Researcher: A phenylalanine on a target loop, flanked by tyrosine and histidine, stands out at this site. The target is an HD/PDEase domain-containing protein from Bacteroidota, with this sequence: MDFKNLELHILSFLKENLSDKLLYHNLQHSIDVAYFTEFIGKKENCTSLEITLLKTAALLHDSGFIKQYFHNEKYAIEFARQLLPDFDYHTNEIEIISSIIASTEVKVTPTTHLQKILKDADYYNFGLKQYTTSAMALREEMEFYGTSYSAVEWKNVQIKFLEKHQYYTQAAISEWLETKKINLDKLKSSL

The starting design is a two-helix minibinder: MTDEERRENARMYSIAQGAKVLIAQALKRQDKARKEGDKEGTRLQEDILDALFDILLDQHEHVLS

Computed backbone of the complex, before any changes:
């Protein structure tokens, strides 16, 4: 796996091709998910090989937003399958990466350790004091793509999603769950 | 997008718009019940709103990843 050259290629490709209307699903989001998936993966005792699979999946997982806003995970997988052979990834590594990307879909329950790690990392923002900033960016992005919420609707949709969401790994629970509960309590107490 | 995806998006949008109308109505009834001191009526509208917000979430979950 030629991860160093893959990373340079993906960061350049996302920078050039992601819409500037993607205020949440932007280049920085993919960079941050790749950082946090490595952070959790190391705490979960992943090998260097497994960390490379996670970081590759993280950088690619939102690439489907270039194609379309809804139903885009399949295009991220299609792109991964077309691109990764050029960077010395083998078929078994590409299928593992594809399965991790597929598991990032909200309604999909992760079944493997690597799937759980990336899924947890994709929601690192729930465990941050800056949660409100990320949520505002997502609301504004959704509005551009045709979904508008009143203040009451947006408050309650956030509450419902945070309540439905879970962290799967012990590392993510240890790192993010306390602050996620604080963020949820603040939402419930706000007018 | 495929034709199937367009139809599913249109269906989800229609359900969400219907839920938004019912939310607005439930908020008005809850405000009236609260101002009148009707605690049972206030609680009933809160339970209705809770279910309606679940419906809104279901229509837009795909973008929360």
């Amino acid at each position: 796996m030629d991860f160093k050259n893959l990373e340079l290629h993906i960061l350049s490709f996302l920078k050039e091709n992601l819409s500037d209307k993607l205020l949440y699903h932007n280049l920085q989001h993919s960079i941050d998910v790749a950082y946090f998936t490595e952070f959790i993966g190391k705490k979960e005792n992943c090998t260097s090989l497994e960390i490379t699979l996670l970081k590759t999946a993280a950088l690619l997982h939102d690439s489907g937003f270039i194609k379309q806003y809804f139903h885009n995970e399949k295009y991220a997988i299609e792109f991964a399958r077309q691109l990764l052979p050029d960077f010395d990834y083998h078929t078994n590594e590409i299928e593992i990466i594809s399965s991790i990307i597929a598991s990032t879909e909200v309604k999909v329950t992760p079944t493997t350790h690597l799937q759980k790690i990336l899924k947890d990392a994709d929601y690192y923002n729930f465990g941050l004091k800056q949660y409100t900033t990320s949520a505002m960016a997502l609301r504004e992005e959704m509005e551009f793509y045709g979904t508008s919420y009143s203040a009451v609707e947006w408050k309650n949709v956030q509450i419902k999603f945070l309540e439905k969401h879970q962290y799967y790994t012990q590392a993510a629970i240890s790192e993010w769950l306390e602050t996620k509960k604080i963020n949820l309590d603040k939402l419930k107490s706000s007018l | 997008m495929t034709d199937e995806e367009r139809r599913e998006n249109a269906r989800m949008y229609s359900i969400a718009q219907g839920a938004k109308v019912l939310i607005a109505q439930a908020l008005k009834r809850q405000d009236k019940a609260r101002k009148e001191g009707d605690k049972e009526g206030t609680r009933l509208q809160e339970d209705i709103l809770d279910a309606l917000f679940d419906i809104l979430l279901d229509q837009h979950e795909h973008v929360l990843s």

Modeller: All the structures and binding outcomes here are computed predictions, with nothing measured. Each mutant is compared with the template, the best design so far. Replacements are in the binder, and residues written like Phe70 are the target's unless I say otherwise.

Researcher: What happens with leucine 57 to phenylalanine and leucine 64 to lysine? Both leucines, on the second helix, rest against Phe161, and 57 also meets Lys160.

Modeller: Predicted binding is weaker. The ring adds Lys164 and the lysine adds Leu138, but the binder's Glu61 loses its salt bridge to Lys164. Crowding, or a charge in greasy surroundings, may be responsible.

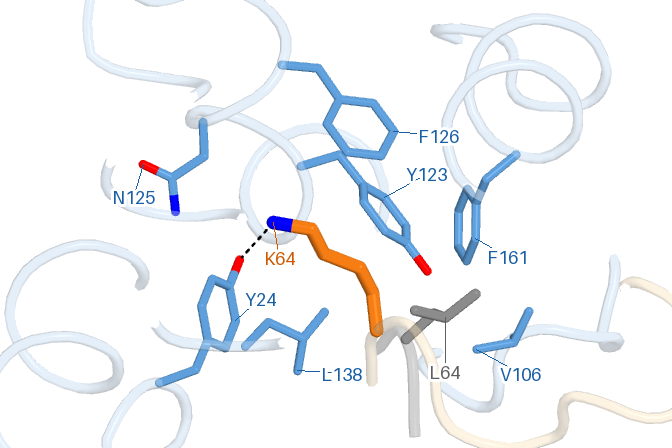
Leucine 64 to lysine near Leu138 and Phe161, with the old side chain gray, the new one orange and target residues blue. Each close-up shows one of several predicted models, with close polar atoms joined by dashes; only those that persist from model to model count as bonds in the text.

Researcher: And leucine 56 to arginine with glutamate 61 to arginine? The leucine touches Tyr149, Glu153 and Val157. The glutamate lies against Val106 and Phe161 and pairs with Lys107 and Lys164.

Modeller: Much weaker predicted binding, with no reliable placement of the binder. Plausibly one arginine disrupts hydrophobic packing while the other faces repelling lysines.

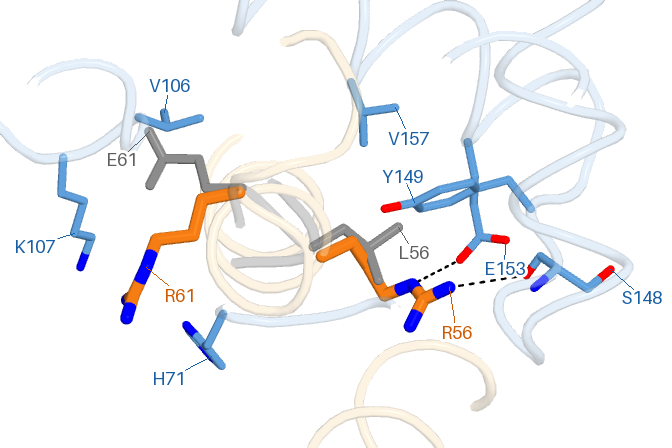
Arginines replacing leucine 56 and glutamate 61, with Tyr149, Val157 and Lys107.

Researcher: Phenylalanine 53 lies across Asn156 and Lys160. What about phenylalanine 53 to valine, plus leucine 64 to serine, changing that Phe161 contact?

Modeller: Predicted binding is far weaker. Valine keeps both neighbours and adds Val157, while serine 64 hydrogen-bonds to Glu73 and, through backbone, His25. Those gains probably cannot repay the lost hydrophobic bulk.

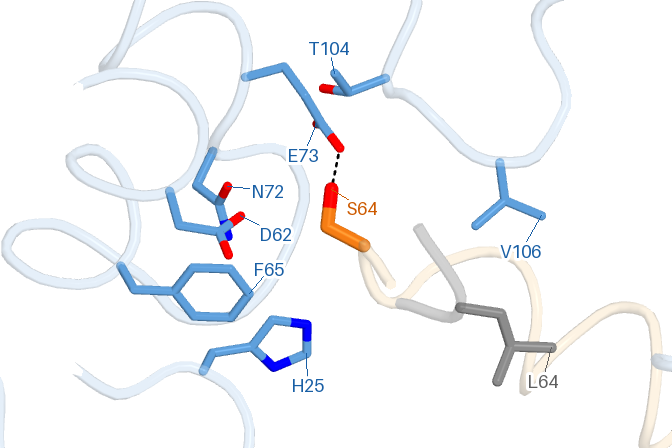
Leucine 64 to serine near His25 and Glu73, with the old binder overlaid on the new pose.

Researcher: Take lysine 20 to leucine and serine 65 to lysine. That first-helix lysine bonds to Glu153 and the Ser148 backbone; the terminal serine only grazes His25 and its surroundings.

Modeller: The pair gives much weaker predicted binding and an uncertain pose. Leucine can make neither polar bond, though the longer terminal residue could also matter.

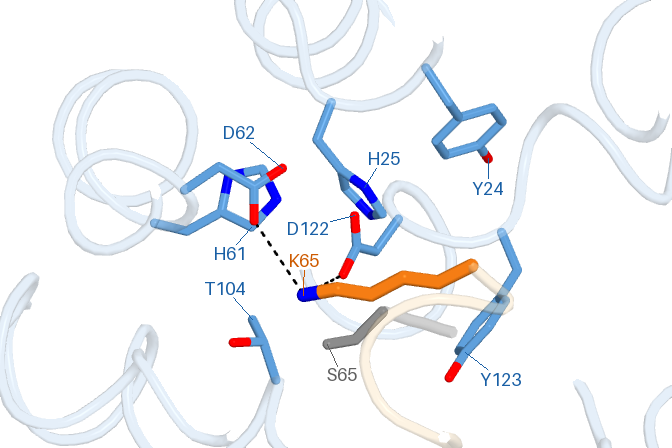
Serine 65 to lysine, with His25, Asp122 and Tyr123.

Researcher: How about aspartate 50 to asparagine and histidine 62 to phenylalanine? The aspartate pairs with Lys160, and the histidine skims Glu73 and Glu105.

Modeller: Predicted binding is essentially unchanged, so the template stays. Asparagine hydrogen-bonds to Lys160 and the ring makes little contact, suggesting that the charge at 50 is dispensable.

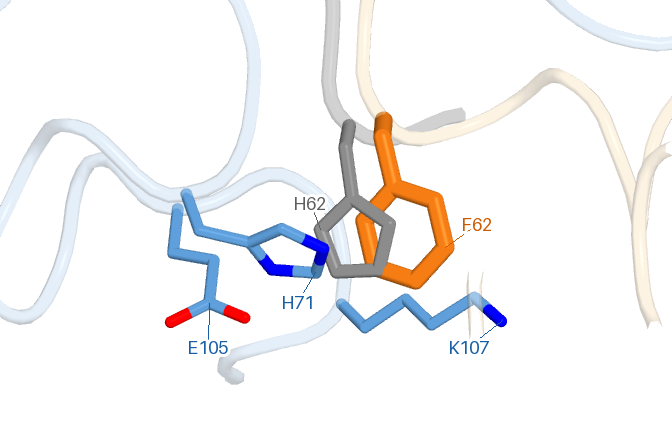
Histidine 62 to phenylalanine beside His71, Glu105 and Lys107.

Researcher: What of leucine 57 to glutamate, at Lys160 and Phe161, with serine 65 to proline at the loosely held tip?

Modeller: Here predicted binding is far weaker. Glutamate pairs with Lys164 and proline meets Tyr24, but the first helix loses contacts with His71 and Val152. A charge may sit poorly against Phe161, or proline may redirect the tail.

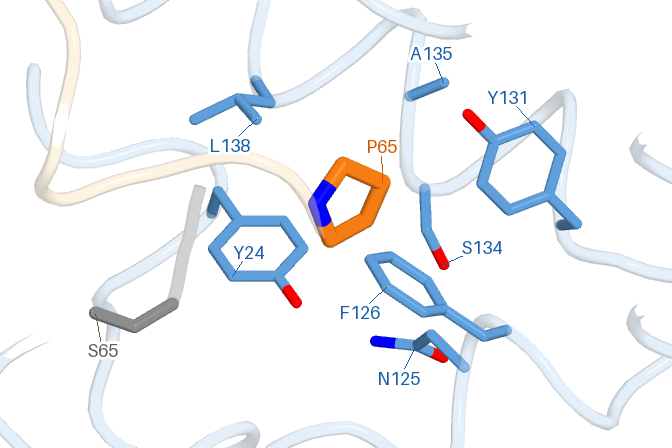
Serine 65 to proline near Tyr24, with the old binder overlaid on the new pose.

Researcher: Suppose lysine 20 to leucine, at Glu153 and Ser148, accompanies glutamate 61 to glycine, between Lys107 and Lys164?

Modeller: Predicted binding comes out much weaker. The binder shifts, losing contacts with His71 and Lys74. Leucine finds Tyr149, but glycine touches little and favors helices poorly, so two anchors have probably gone together.

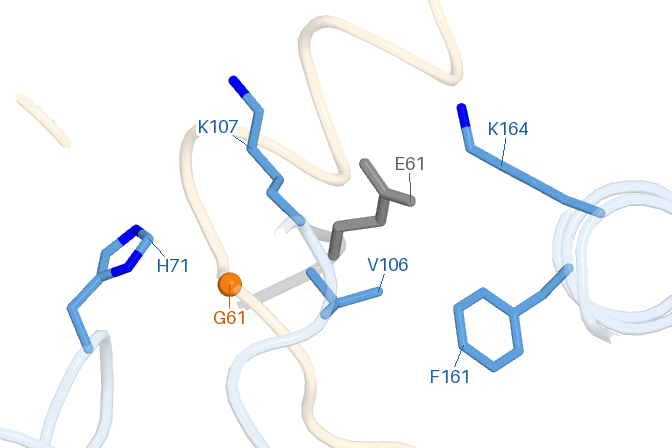
Glutamate 61 to glycine, with Val106, Lys107, Phe161 and Lys164.

Researcher: On the first helix, glutamate 5 touches His71 and pairs with Lys74, while isoleucine 23 brushes Glu153. What do glutamate 5 to histidine and isoleucine 23 to valine do?

Modeller: They make predicted binding far weaker. Histidine scarcely reaches Lys74, and valine still just brushes Glu153. The lost salt bridge is a likely cause, though valine could also loosen the helix.

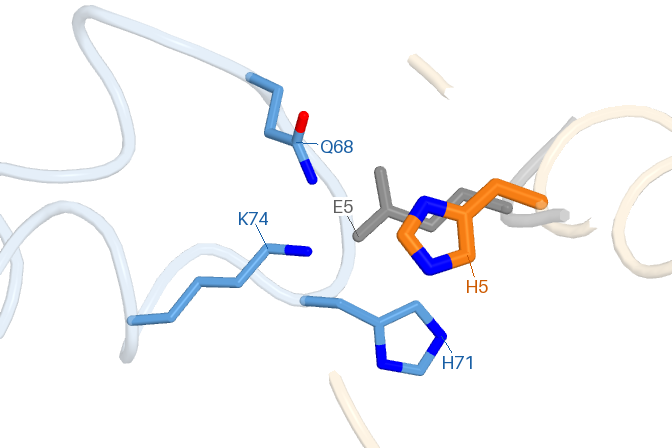
Glutamate 5 to histidine near Gln68, His71 and Lys74.

Researcher: Consider methionine 1 to glutamine, where the chain's start touches Gln68, with phenylalanine 53 to serine, over Asn156 and Lys160.

Modeller: Much weaker binding is predicted. Glutamine hardly meets Gln68, and serine keeps only Lys160, presumably covering too little of the target helix.

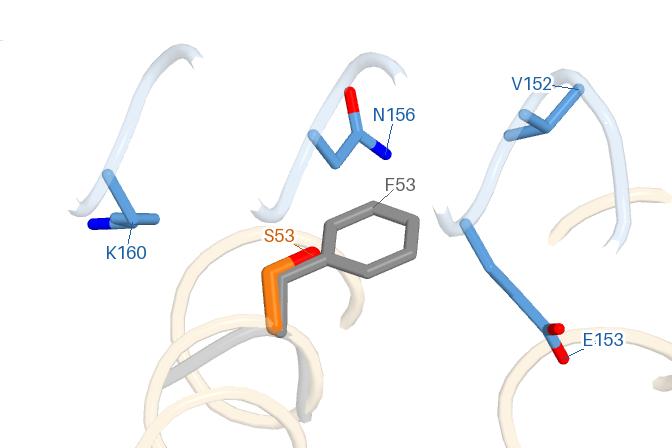
Phenylalanine 53 to serine near Asn156 and Lys160.

Researcher: And phenylalanine 53 to serine with asparagine 9 to isoleucine? That asparagine touches Phe70 and hydrogen-bonds to His71.

Modeller: Again, predicted binding is far weaker. Isoleucine touches both rings without the hydrogen bond, and serine loses Asn156. The recurring pattern implicates shrinking position 53, although that is never tested alone.

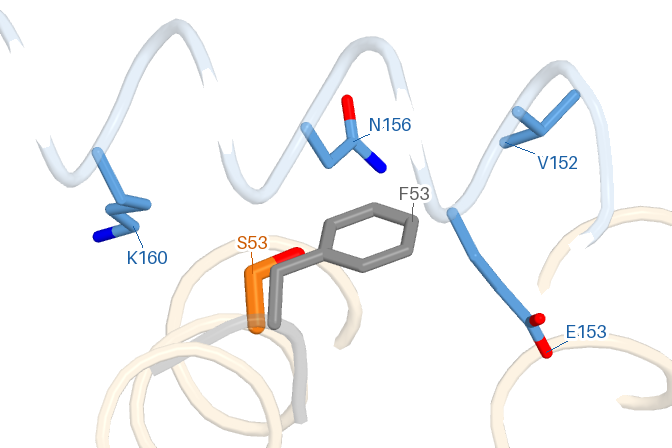
Phenylalanine 53 to serine, with Val152, Glu153, Asn156 and Lys160.

Researcher: What about leucine 56 to aspartate, amid Tyr149, Glu153 and Val157, plus serine 65 to alanine at the lightly touching tip?

Modeller: Predicted binding is much weaker, and no dependable pose emerges. I suspect the aspartate, which would bring negative charge to a hydrophobic patch beside Glu153.

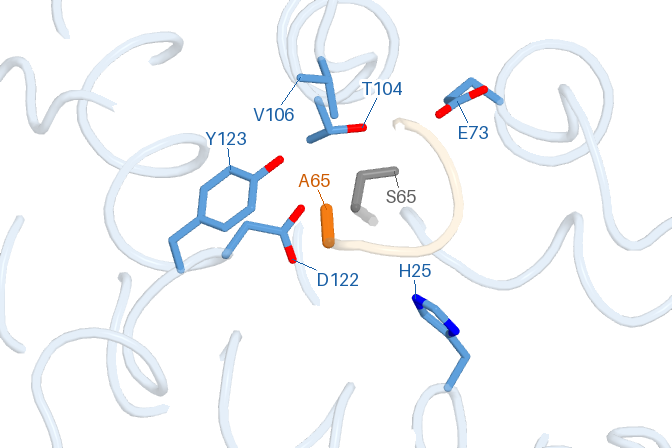
Serine 65 to alanine near His25, Glu73 and Tyr123.

Researcher: Then leucine 56 to isoleucine in that same patch, with isoleucine 23 to valine at the edge of Glu153?

Modeller: The result is far weaker predicted binding. Isoleucine only grazes Tyr149 and Val157, and valine has no consistent target contact. Leucine's shape may matter, but this valine also appears in an earlier weakened mutant.

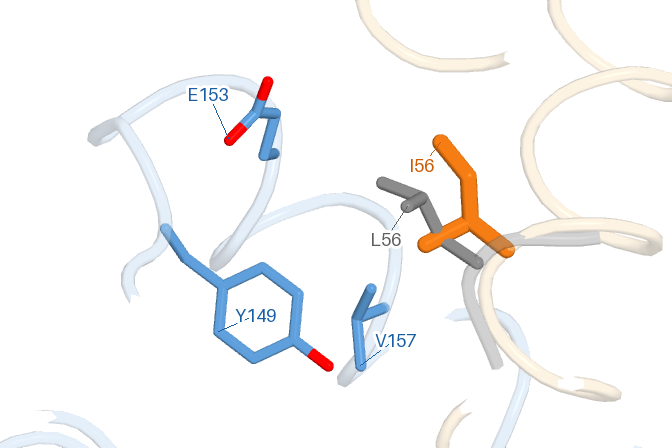
Leucine 56 to isoleucine among Tyr149, Glu153 and Val157.

Researcher: How does asparagine 9 to leucine, at Phe70 and His71, fare with histidine 62 to phenylalanine, near Glu73 and Glu105?

Modeller: Predicted binding stays about level, and neither is kept. Both new side chains touch Phe70, perhaps offsetting the lost His71 hydrogen bond and the broken bridge from the binder's Glu61 to Lys164.

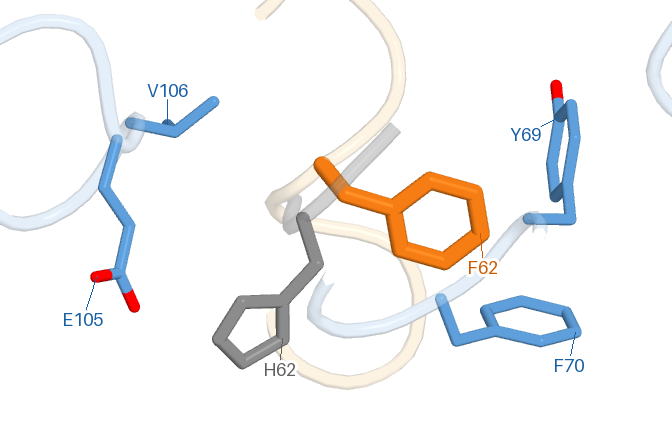
Histidine 62 to phenylalanine near Tyr69 and Phe70.

Researcher: And asparagine 9 to leucine with arginine 29 to lysine, a first-helix position without steady target contact?

Modeller: Predicted binding is stronger, and this mutant becomes the template. Leucine rests on Phe70, the lysine stays clear, and the binder's Asp58 gains a salt bridge to Lys107. Leucine plausibly suits the aromatic ring, but its previous pairing gives no gain, so the contacts leave the credit unsettled.

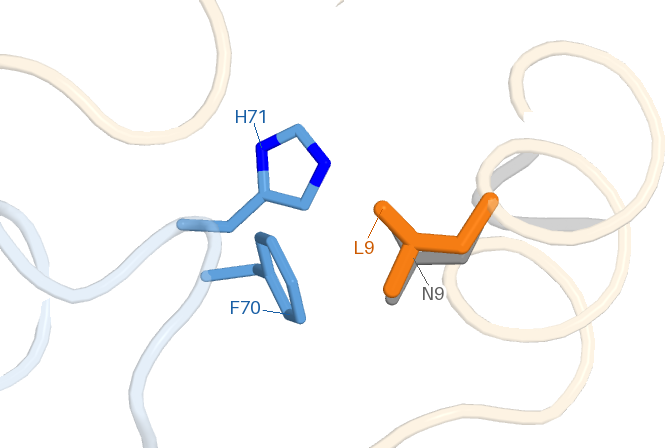
Asparagine 9 to leucine beside Phe70 and His71.

Researcher: What about glutamine 59 to tyrosine and glutamate 61 to leucine? The glutamine has no regular target partner; the glutamate now touches Val106, Lys107 and Phe161 and pairs with Lys164.

Modeller: Stronger binding is predicted, so both are carried forward. Tyrosine lies against Thr147 and hydrogen-bonds to it. Leucine contacts all four of the glutamate's neighbours, probably using the lysines' hydrocarbon stems, which could suit it better than arginine or glycine. Either replacement may supply the gain.

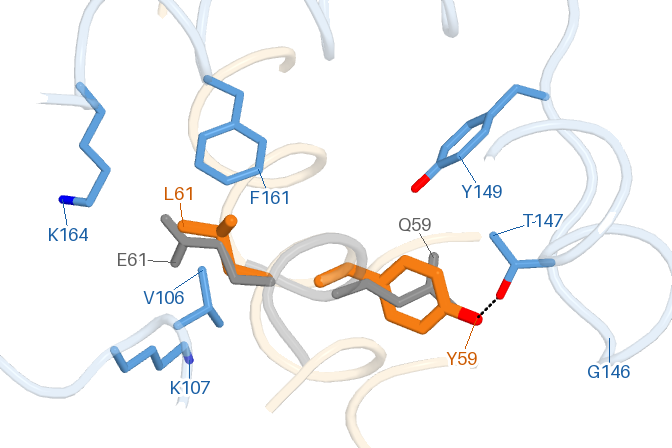
Glutamine 59 to tyrosine and glutamate 61 to leucine, with Thr147, Val106, Lys107, Phe161 and Lys164.

Researcher: Which design is best overall?

Modeller: That last template, with far stronger predicted binding than the start and a confidently modelled interface. It carries the binder's new Leu9, Lys29, Tyr59 and Leu61: MTDEERRELARMYSIAQGAKVLIAQALKKQDKARKEGDKEGTRLQEDILDALFDILLDYHLHVLS

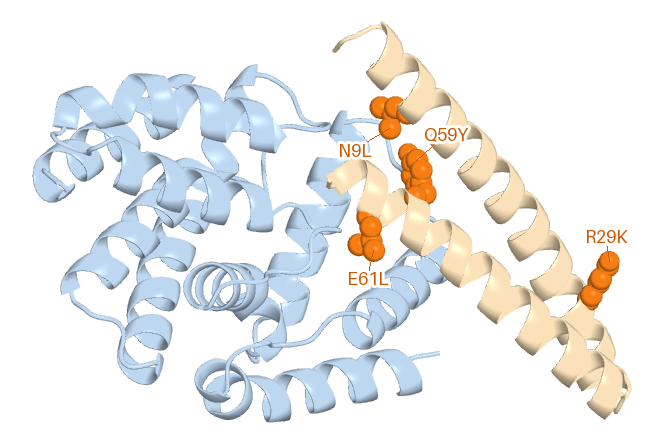
The final complex, with the target pale blue, the binder pale orange and side chains that differ from the start as orange spheres.

Researcher: What does this target want from a binder?

Modeller: Replacements come in pairs, so individual preferences are inferences. The predictions favor a hydrophobic second-helix face: phenylalanine at 53 over Asn156 and Lys160, and leucines at 56 by Tyr149 and Val157, at 57 and 61 by Phe161, and at 64 by Leu138 and Met142. Around it, they favor tyrosine at 59 for Thr147, leucine at 9 for Phe70, glutamate at 5 for Lys74 and lysine at 20 for Glu153. Positions 50 and 62 seem tolerant. They disfavor shrinking 53, changing the shape of 56, putting charge at 56, 57 or 64, placing arginine or glycine at 61, and removing the charges at 5 and 20.